# Tuning a nanobody against a cyanobacterial response regulator

The nanobody covers a patch of helices, loops and an exposed strand edge on a response regulator from Cyanophyceae. This surface offers hydrophobic side chains, charged groups and accessible backbone.

Target sequence: MSMQIPTQLSGVHVLLVEDEPDIAELLSFVLRDAGADVIEVPSASEALHHLTHYSPSIIVCNIRLPDMNGGELLKTIRFKQADISQQIPAIAVTSYSREYSWTEAIKAGFDRFLLKPIEPDQLVSEILSLVRC

Starting nanobody: QVQLQESGGGLVQAGGSLRLSCAASGQTFSRLTVGWFRQAPGKEREFVALINSGGDFTYYADSVQGRFTISRDNAETTVYLQMNSLKPEDTAVYYCAAVPSGAGIRPRGYDYWGQGTQVTVSS

In silico complex, binder last:
């Protein structure tokens, strides 16, 4: 067995925006086990606060958040990133209304969208694919 | 592993129609989101249309809305782009792209790419 599997995301910094504590804990565990440095926040306002002095490799963001939807959050983040070539890749995560959530995520500029419940290996591979680009 | 091959390109007069095909080989076609992108000489690759794995969600660039229709046939492992009312501005190399995930309009969101097929629309 390859010893590199648990470190696929070594050097990768993930901002995880997820308001459900059990889901945030599970996803953080999976990502850290793969070698990522994870900052988890429960809301859009907390995400924006961290971004004033933290530059993640990738954003993993729930579409539904308590203070604004994840699409609105991403649009705010993109507006603050003046250089389009420096835009941080973003994955949307959603539980419901796949069709509705997909249109919202596309318009907001998400690169990928995943349905809950998320397969742990899938999340790791999705992140790796986007950050290696 | 997924391999994609576009076909159906060619020369057509303005106002005409073409149907592009994107044949997929390898595993997991039923899980793929498939998108069409195009690139005119000297321009960046731009989004045209996408269809989700279930075939029940499609999304189009404004420039092709109402003229192009994306569809899929899981039995044939093929995605189609029906292009009607073609304009000279539609001239480009058309690429199909795929990823086993939901994806948006940015090329970096797609893992697998075809080699492209040329579409030329004469005035």
């Amino acid at each position: 067995m390859s010893m590199q599997i648990p470190t696929q995301l070594s050097g990768v910094h993930v901002l995880l925006v997820e308001d459900e504590p059990d889901i945030a804990e599970l996803l953080s565990f999976v990502l850290r086990d793969a070698g990522a440095d994870v900052i988890e926040v429960p809301s859009a306002s907390e995400a924006l606060h961290h971004l004033t002095h933290y530059s993640p490799s990738i954003i993993v963001c729930n579409i539904r958040l308590p203070d604004m939807n994840g699409g609105e959050l991403l649009k705010t983040i993109r507006f603050k990133q003046a250089d389009i070539s420096q835009q941080i890749p973003a994955i949307a995560v959603t539980s419901y209304s796949r069709e509705y959530s997909w249109t919202e995520a596309i318009k907001a500029g998400f690169d990928r969208f995943l349905l809950k419940p998320i397969e742990p290996d899938q999340l790791v591979s999705e992140i790796l694919s986007l950050v290696r680009c | 592993q997924v391999q994609l091959q576009e076909s159906g390109g060619g020369l057509v007069q303005a106002g005409g129609s073409l149907r592009l095909s994107c044949a997929a080989s390898g595993q997991t076609f039923s899980r793929l989101t498939v998108g069409w992108f195009r690139q005119a000489p000297g321009k960046e690759r731009e989004f045209v249309a996408l269809i989700n794995s279930g075939g029940d969600f499609t999304y189009y660039a404004d420039s092709v809305q109402g003229r192009f229709t994306i569809s899929r046939d899981n039995a044939e492992t093929t995605v189609y782009l029906q292009m009607n009312s073609l304009k000279p501005e539609d001239t480009a190399v058309y690429y199909c792209a795929a990823v086993p995930s939901g994806a948006g309009i940015r090329p970096r969101g797609y893992d697998y790419w075809g080699q492209g097929t040329q579409v030329t629309v004469s005035s």

All structures and binding effects here are computed, and none has been tested experimentally. Numbering is sequential along each chain, with no antibody scheme applied.

Initially, the binder's CDR2 rests on the target helix carrying W102 and I106, while CDR3 runs along target D111, R112 and F113. Each variant is built from and compared with the best design so far, called the reference. Replacements are always in the binder.

## 1. Positions 99 and 103

According to the structural model, V to T at position 99 with A to S at position 103 greatly decreases binding. In the reference CDR3, V99 leans on target R112, and A103 grazes target I106 and D111 through F113. Both replacements add a hydroxyl, which can be costly to bury, but the variant has no reliable placement to confirm that explanation. The starting design remains the reference.

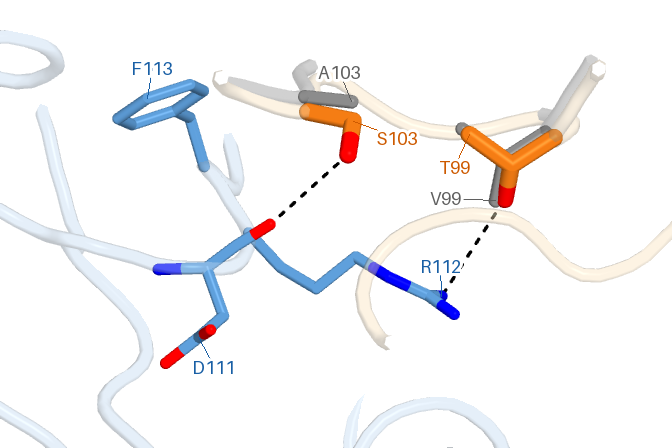
Replacements at binder positions 99 (V to T) and 103 (A to S), with old side chains gray, new ones orange, and target D111, R112 and F113 blue. In every panel, a dashed line is a polar contact in that particular model; the text goes by what most predictions agree on, which may be fewer bonds.

## 2. Positions 57, 99 and 102

Judged against the reference, the variant with F to Y at position 57, V to T at position 99 and G to N at position 102 has a firmer predicted hold. Binder Y57 keeps a ring against target W102 and I106 and adds hydrogen bonding to target T103. Binder N102 retains glycine's backbone pairing with target F113, bonds further to that backbone, and nestles against target W102 and F113. Binder T99 only brushes target R112.

The added hydrogen bonds plausibly help, though no replacement is isolated. All three carry forward.

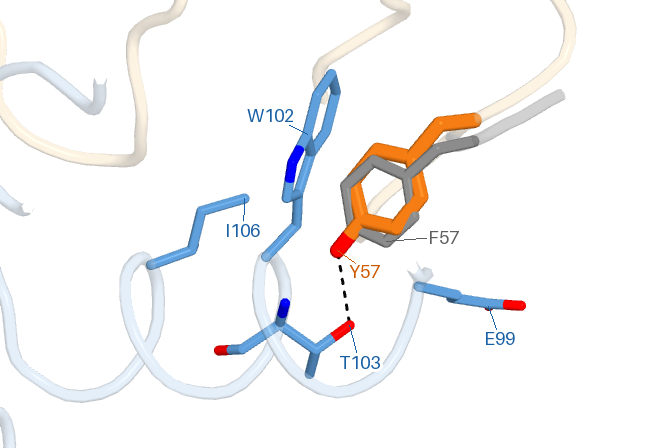
F to Y at position 57, beside target E99, W102, T103 and I106.

## 3. Position 52

Versus the reference, N to Y at position 52 is predicted to bind about equally well. This CDR2 asparagine hardly reaches target W102, whereas tyrosine lies against it. The extra aromatic contact brings no evident benefit, so the replacement is dropped.

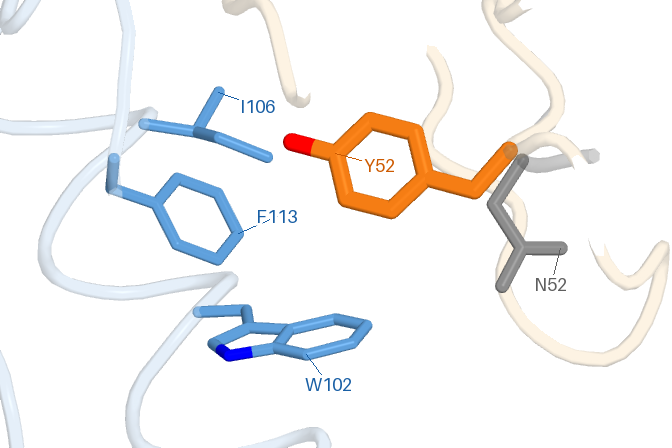
N to Y at position 52, near target W102, I106 and F113.

## 4. Positions 52 and 105

Should the binder carry N to G at position 52 and I to R at position 105, its affinity is expected to rise. Binder G52 has no lasting target contact. In CDR3, where isoleucine skimmed target I106, arginine rests on it and hydrogen bonds to the backbone of target I106 and K107.

Binder G104 also gains backbone pairing with target D111, and binder L50 meets target I106, although Y57 gives up a hydrogen bond to target T103. Better engagement of the target backbone may explain the gain. Both replacements are kept.

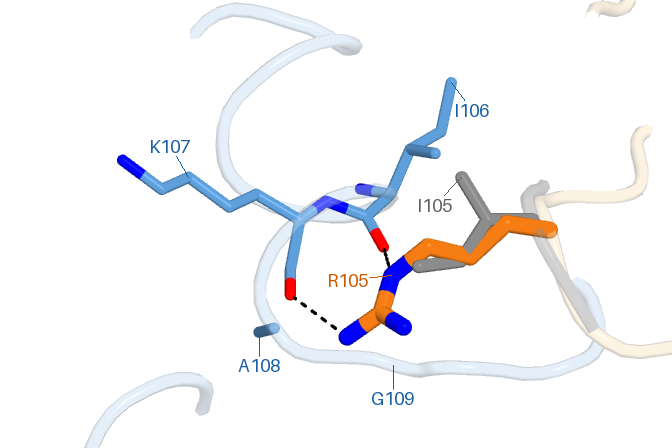
I to R at position 105, alongside target I106, K107, A108 and G109.

## 5. Position 50

The predicted consequence of L to V at position 50 is strengthened binding. The shorter CDR2 side chain largely withdraws from target I106, and binder G104 loses its backbone bond to target D111. These contact losses do not explain the improvement. V50 joins the reference.

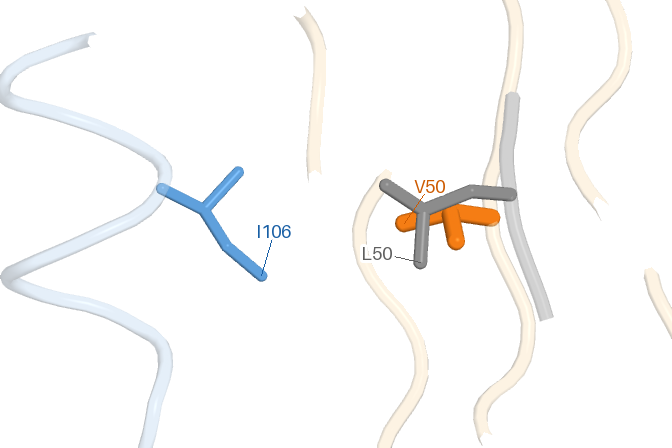
L to V at position 50, next to target I106.

## 6. Positions 101, 106 and 108

In the model, combining S to I at position 101, R to Y at position 106 and R to F at position 108 sharply decreases binding. Reference S101 hydrogen bonds to target R112 and E126. Binder R106 bonds to target Q87 and forms a salt bridge with target D111, despite the target's positive R78 nearby. Binder R108 bonds to the target L130 backbone.

No dependable complex emerges, perhaps because the more hydrophobic side chains cannot sustain this polar CDR3 network. The reference stands.

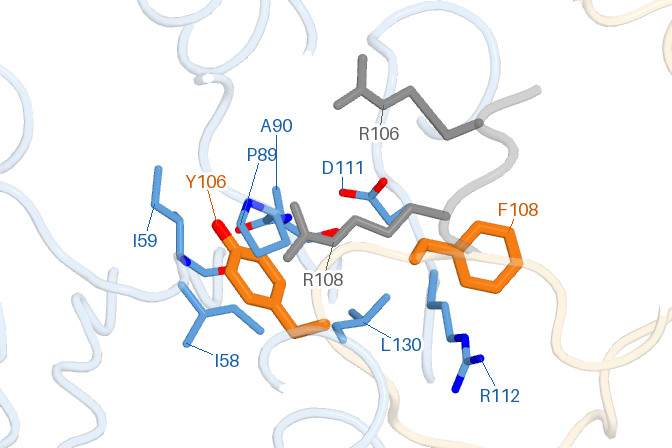
R to Y at position 106 and R to F at position 108, overlaid on the reference pose near target P89, D111, R112 and L130.

## 7. Positions 57 and 105

With Y to A at position 57 and R to E at position 105, the modelled hold is far looser than the reference's. Alanine still meets target W102 but loses the ring's contacts with target I106 and F113. Glutamate stays against target I106, yet its side chain cannot donate hydrogen bonds to backbone carbonyls, and the bonds to target I106 and K107 disappear. Either loss could matter, and neither replacement is kept.

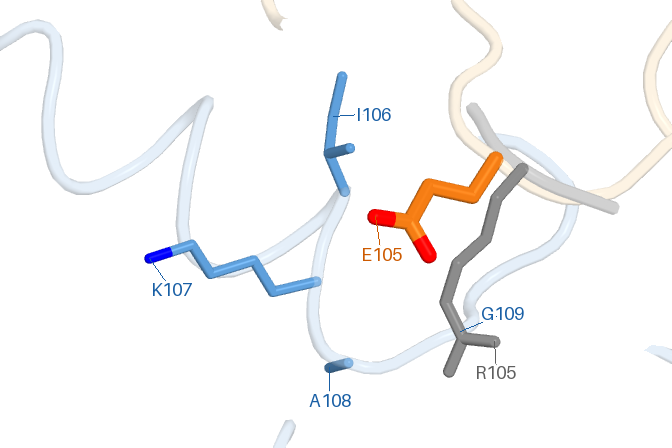
R to E at position 105, beside target I106, K107, A108 and G109.

## 8. Positions 59 and 106

The variant with Y to M at position 59 and R to W at position 106 is predicted to bind much worse than the reference. In CDR2, Y59 normally spreads across target T103, I106 and K107. Methionine lacks that flat ring, and tryptophan cannot reproduce binder R106's salt bridge to target D111. These are only likely causes, since the variant's position on the target is uncertain. Both replacements are discarded.

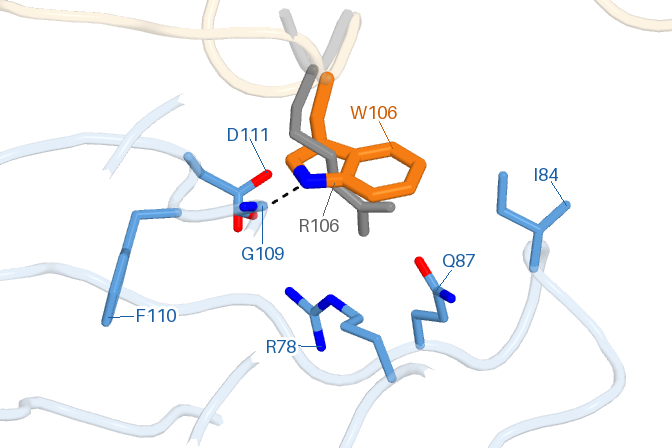
R to W at position 106, among target R78, I84, Q87 and D111.

## 9. Positions 59 and 110

If the binder takes Y to L at position 59 and Y to Q at position 110, its computed affinity falls steeply. Binder Y59 covers the target helix, while Y110 in CDR3 only grazes target R112. Removing the rings might cost helix coverage or internal loop support, but the model settles on no convincing arrangement. Both tyrosines stay.

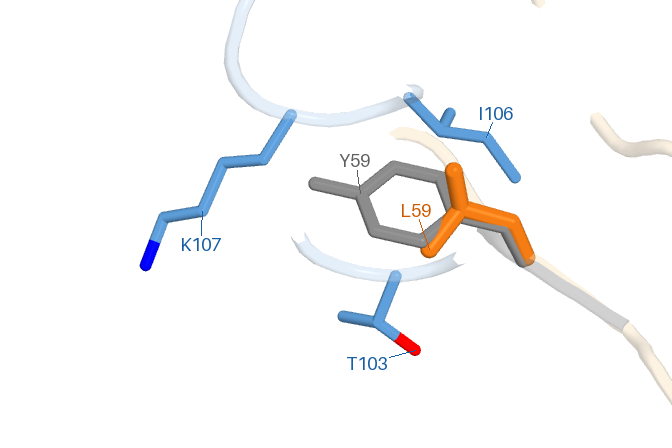
Y to L at position 59, superimposed on the reference pose by target T103, I106 and K107.

## 10. Positions 102 and 109

The expected result of N to F at position 102 with G to V at position 109 is greatly weakened binding. Phenylalanine still contacts target W102 and F113, but hydrogen bonding to the F113 backbone gives way to a bond with target R112. Valine keeps glycine's bond to target R112 and adds packing against target D111, R112 and L130.

Meanwhile, binder S101 and R106 lose hydrogen bonds to target R112 and Q87, respectively. Extra packing apparently fails to repay the disturbed polar contacts, and the reference is unchanged.

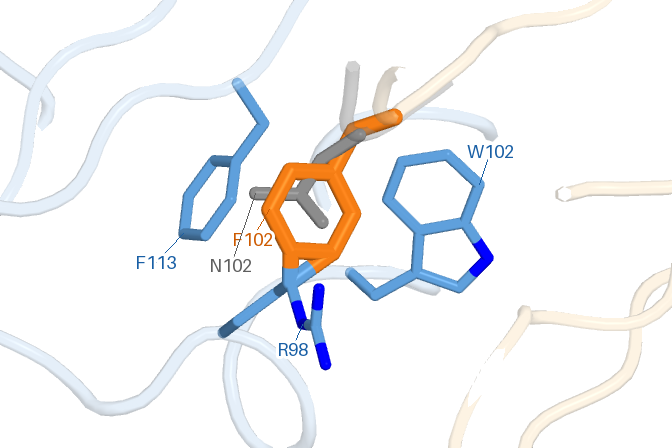
N to F at position 102, near target R98, W102 and F113.

## 11. Positions 102 and 104

According to the model, N to E at position 102 with G to M at position 104 strongly decreases binding. Glutamate gains a salt bridge to target R98 but loses asparagine's hydrogen bonding to target F113. Methionine reaches broadly between the target helix and strand, where glycine made only light contact.

Binder Y57 slips off target I106 and F113, and Y59 off target T103, suggesting that the new contacts displace useful ones. Neither replacement carries forward.

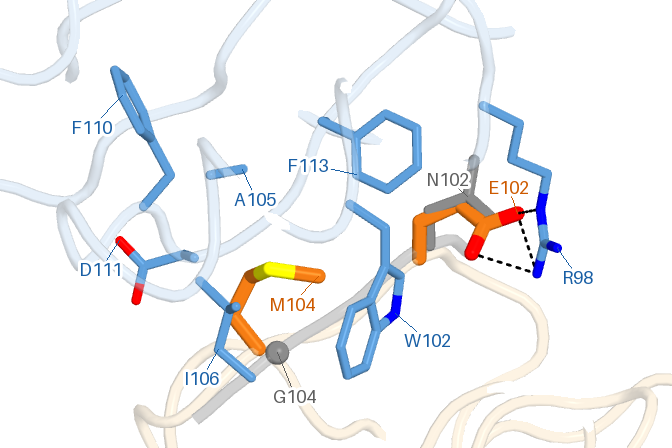
N to E at position 102 and G to M at position 104, with target R98, W102, I106, D111 and F113.

## 12. Positions 104 and 109

Against the reference, G to K at position 104 with G to Y at position 109 gives a much looser predicted hold. Binder G104 sits close to target I106, D111 and F113, and the backbone of binder G109 bonds to target R112. Large side chains may crowd these sites or distort CDR3, though there is no trustworthy bound structure to inspect. The glycines remain.

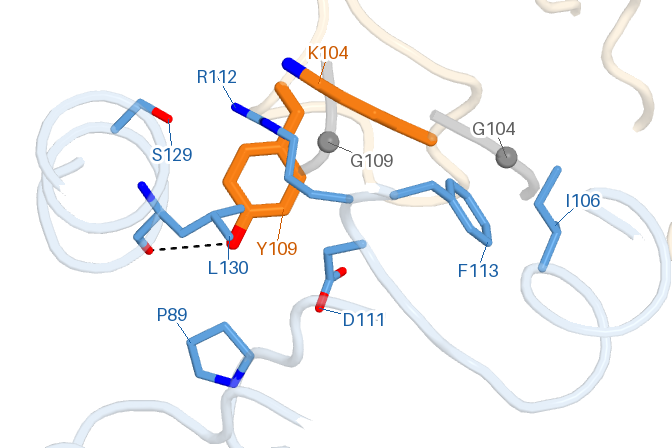
G to K at position 104 and G to Y at position 109, around target I106, D111, R112, F113 and L130.

## 13. Positions 103 and 105

Versus the reference, A to P at position 103 with R to S at position 105 is modelled to bind better. Alanine only skimmed target D111 and F113, whereas proline's backbone accepts a hydrogen bond from target W102. Serine loses arginine's bond to target K107 but keeps the target I106 contacts and adds backbone pairing with target F110.

Binder T33 and F47 now reach target W102 and I106, respectively, while binder D111 loses its bond to target S129. Proline may steady a closely fitting loop, but its contribution cannot be separated from serine's. Both are kept.

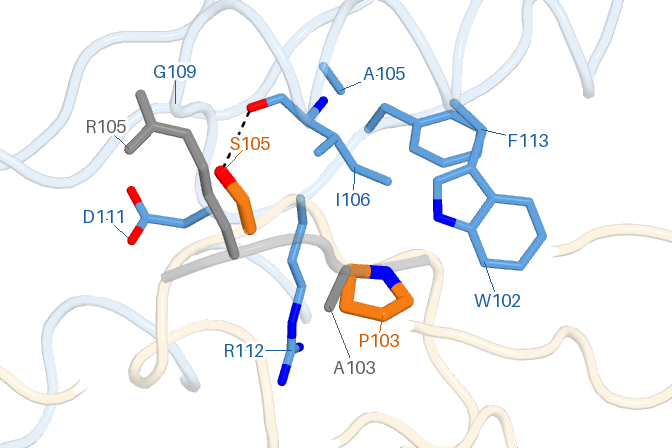
A to P at position 103 and R to S at position 105, beside target W102, I106, D111 and F113.

## 14. Positions 101, 102 and 103

Should the binder carry S to K at position 101, N to W at position 102 and P to L at position 103, its affinity is predicted to fall sharply. This reference stretch hydrogen bonds to target R98, W102, R112, F113 and E126. Enlarging all three residues probably spoils that fit, and lysine could be repelled by target R112. The variant cannot be placed reliably and is set aside.

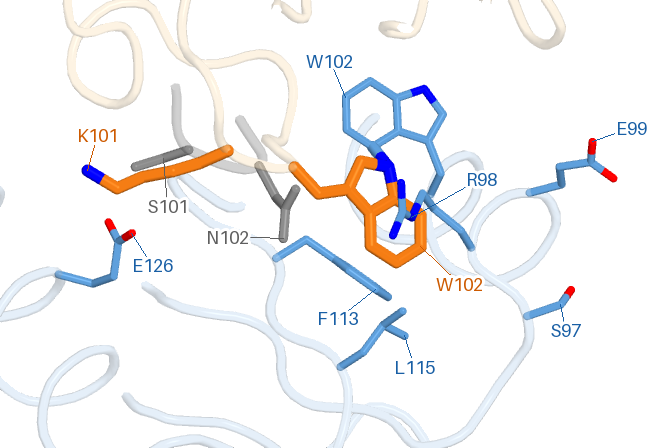
S to K at position 101 and N to W at position 102, near target R98, W102, F113 and E126.

## 15. Positions 102 and 103

The computed consequence of N to L at position 102 with P to A at position 103 is much weaker binding. Leucine preserves backbone pairing with target F113 and contacts target W102 and L115, but loses asparagine's side-chain bonds to target R98 and the F113 backbone. Alanine loses the bond to target W102, and binder G104 unpairs from target D111. Earlier references tolerate A103, which casts suspicion on leucine without isolating it. Neither is kept.

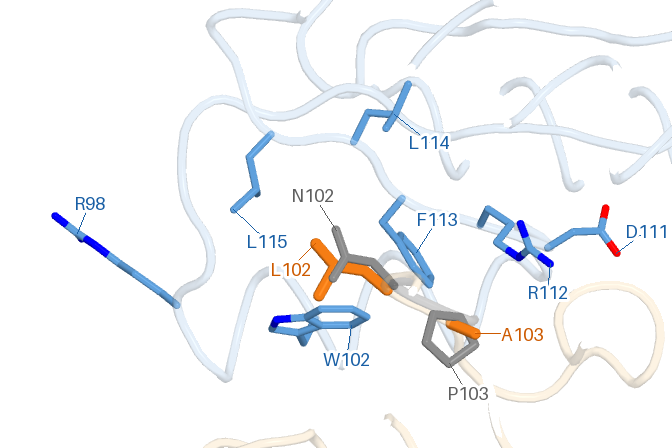
N to L at position 102 and P to A at position 103, with target R98, W102, F113 and L115.

## What the predictions favor

The best design is variant 13, predicted to bind far better than the start. It carries V50, G52, Y57, T99, N102, P103 and S105.

Final sequence: QVQLQESGGGLVQAGGSLRLSCAASGQTFSRLTVGWFRQAPGKEREFVAVIGSGGDYTYYADSVQGRFTISRDNAETTVYLQMNSLKPEDTAVYYCAATPSNPGSRPRGYDYWGQGTQVTVSS

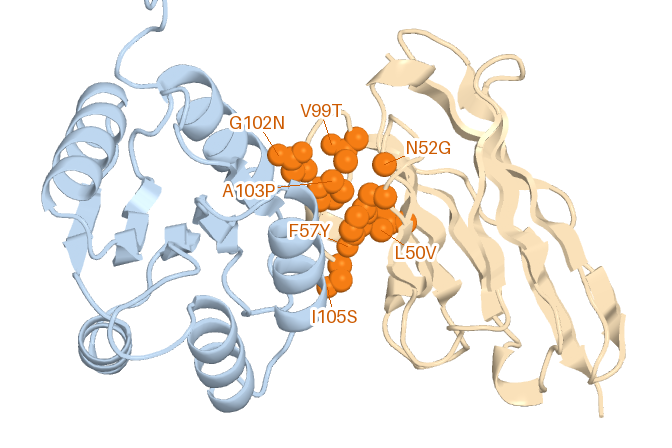
The final complex, with the target pale blue, the binder pale orange and side chains that differ from the start as orange spheres.

The predictions favor aromatic cover for the target helix around W102 and I106, supplied by tyrosines at binder positions 57 and 59. Nearby, position 50 prefers valine to leucine, while position 52 appears permissive.

In CDR3, they favor a compact loop that hydrogen bonds to the target backbone, with asparagine at 102, proline at 103, glycine at 104 and serine at 105. Around it, small polar S101 reaches target R112 and E126, binder R106 pairs with target D111, and binder D111 pairs with target R112. Binder R108 lies against target P89 and L130.

They disfavor combinations that remove those tyrosines, make binder positions 101, 102, 106 or 108 hydrophobic, or enlarge binder G104 and G109. Because those replacements come in groups, individual blame is tentative, but added packing repeatedly fails to compensate for lost hydrogen bonds.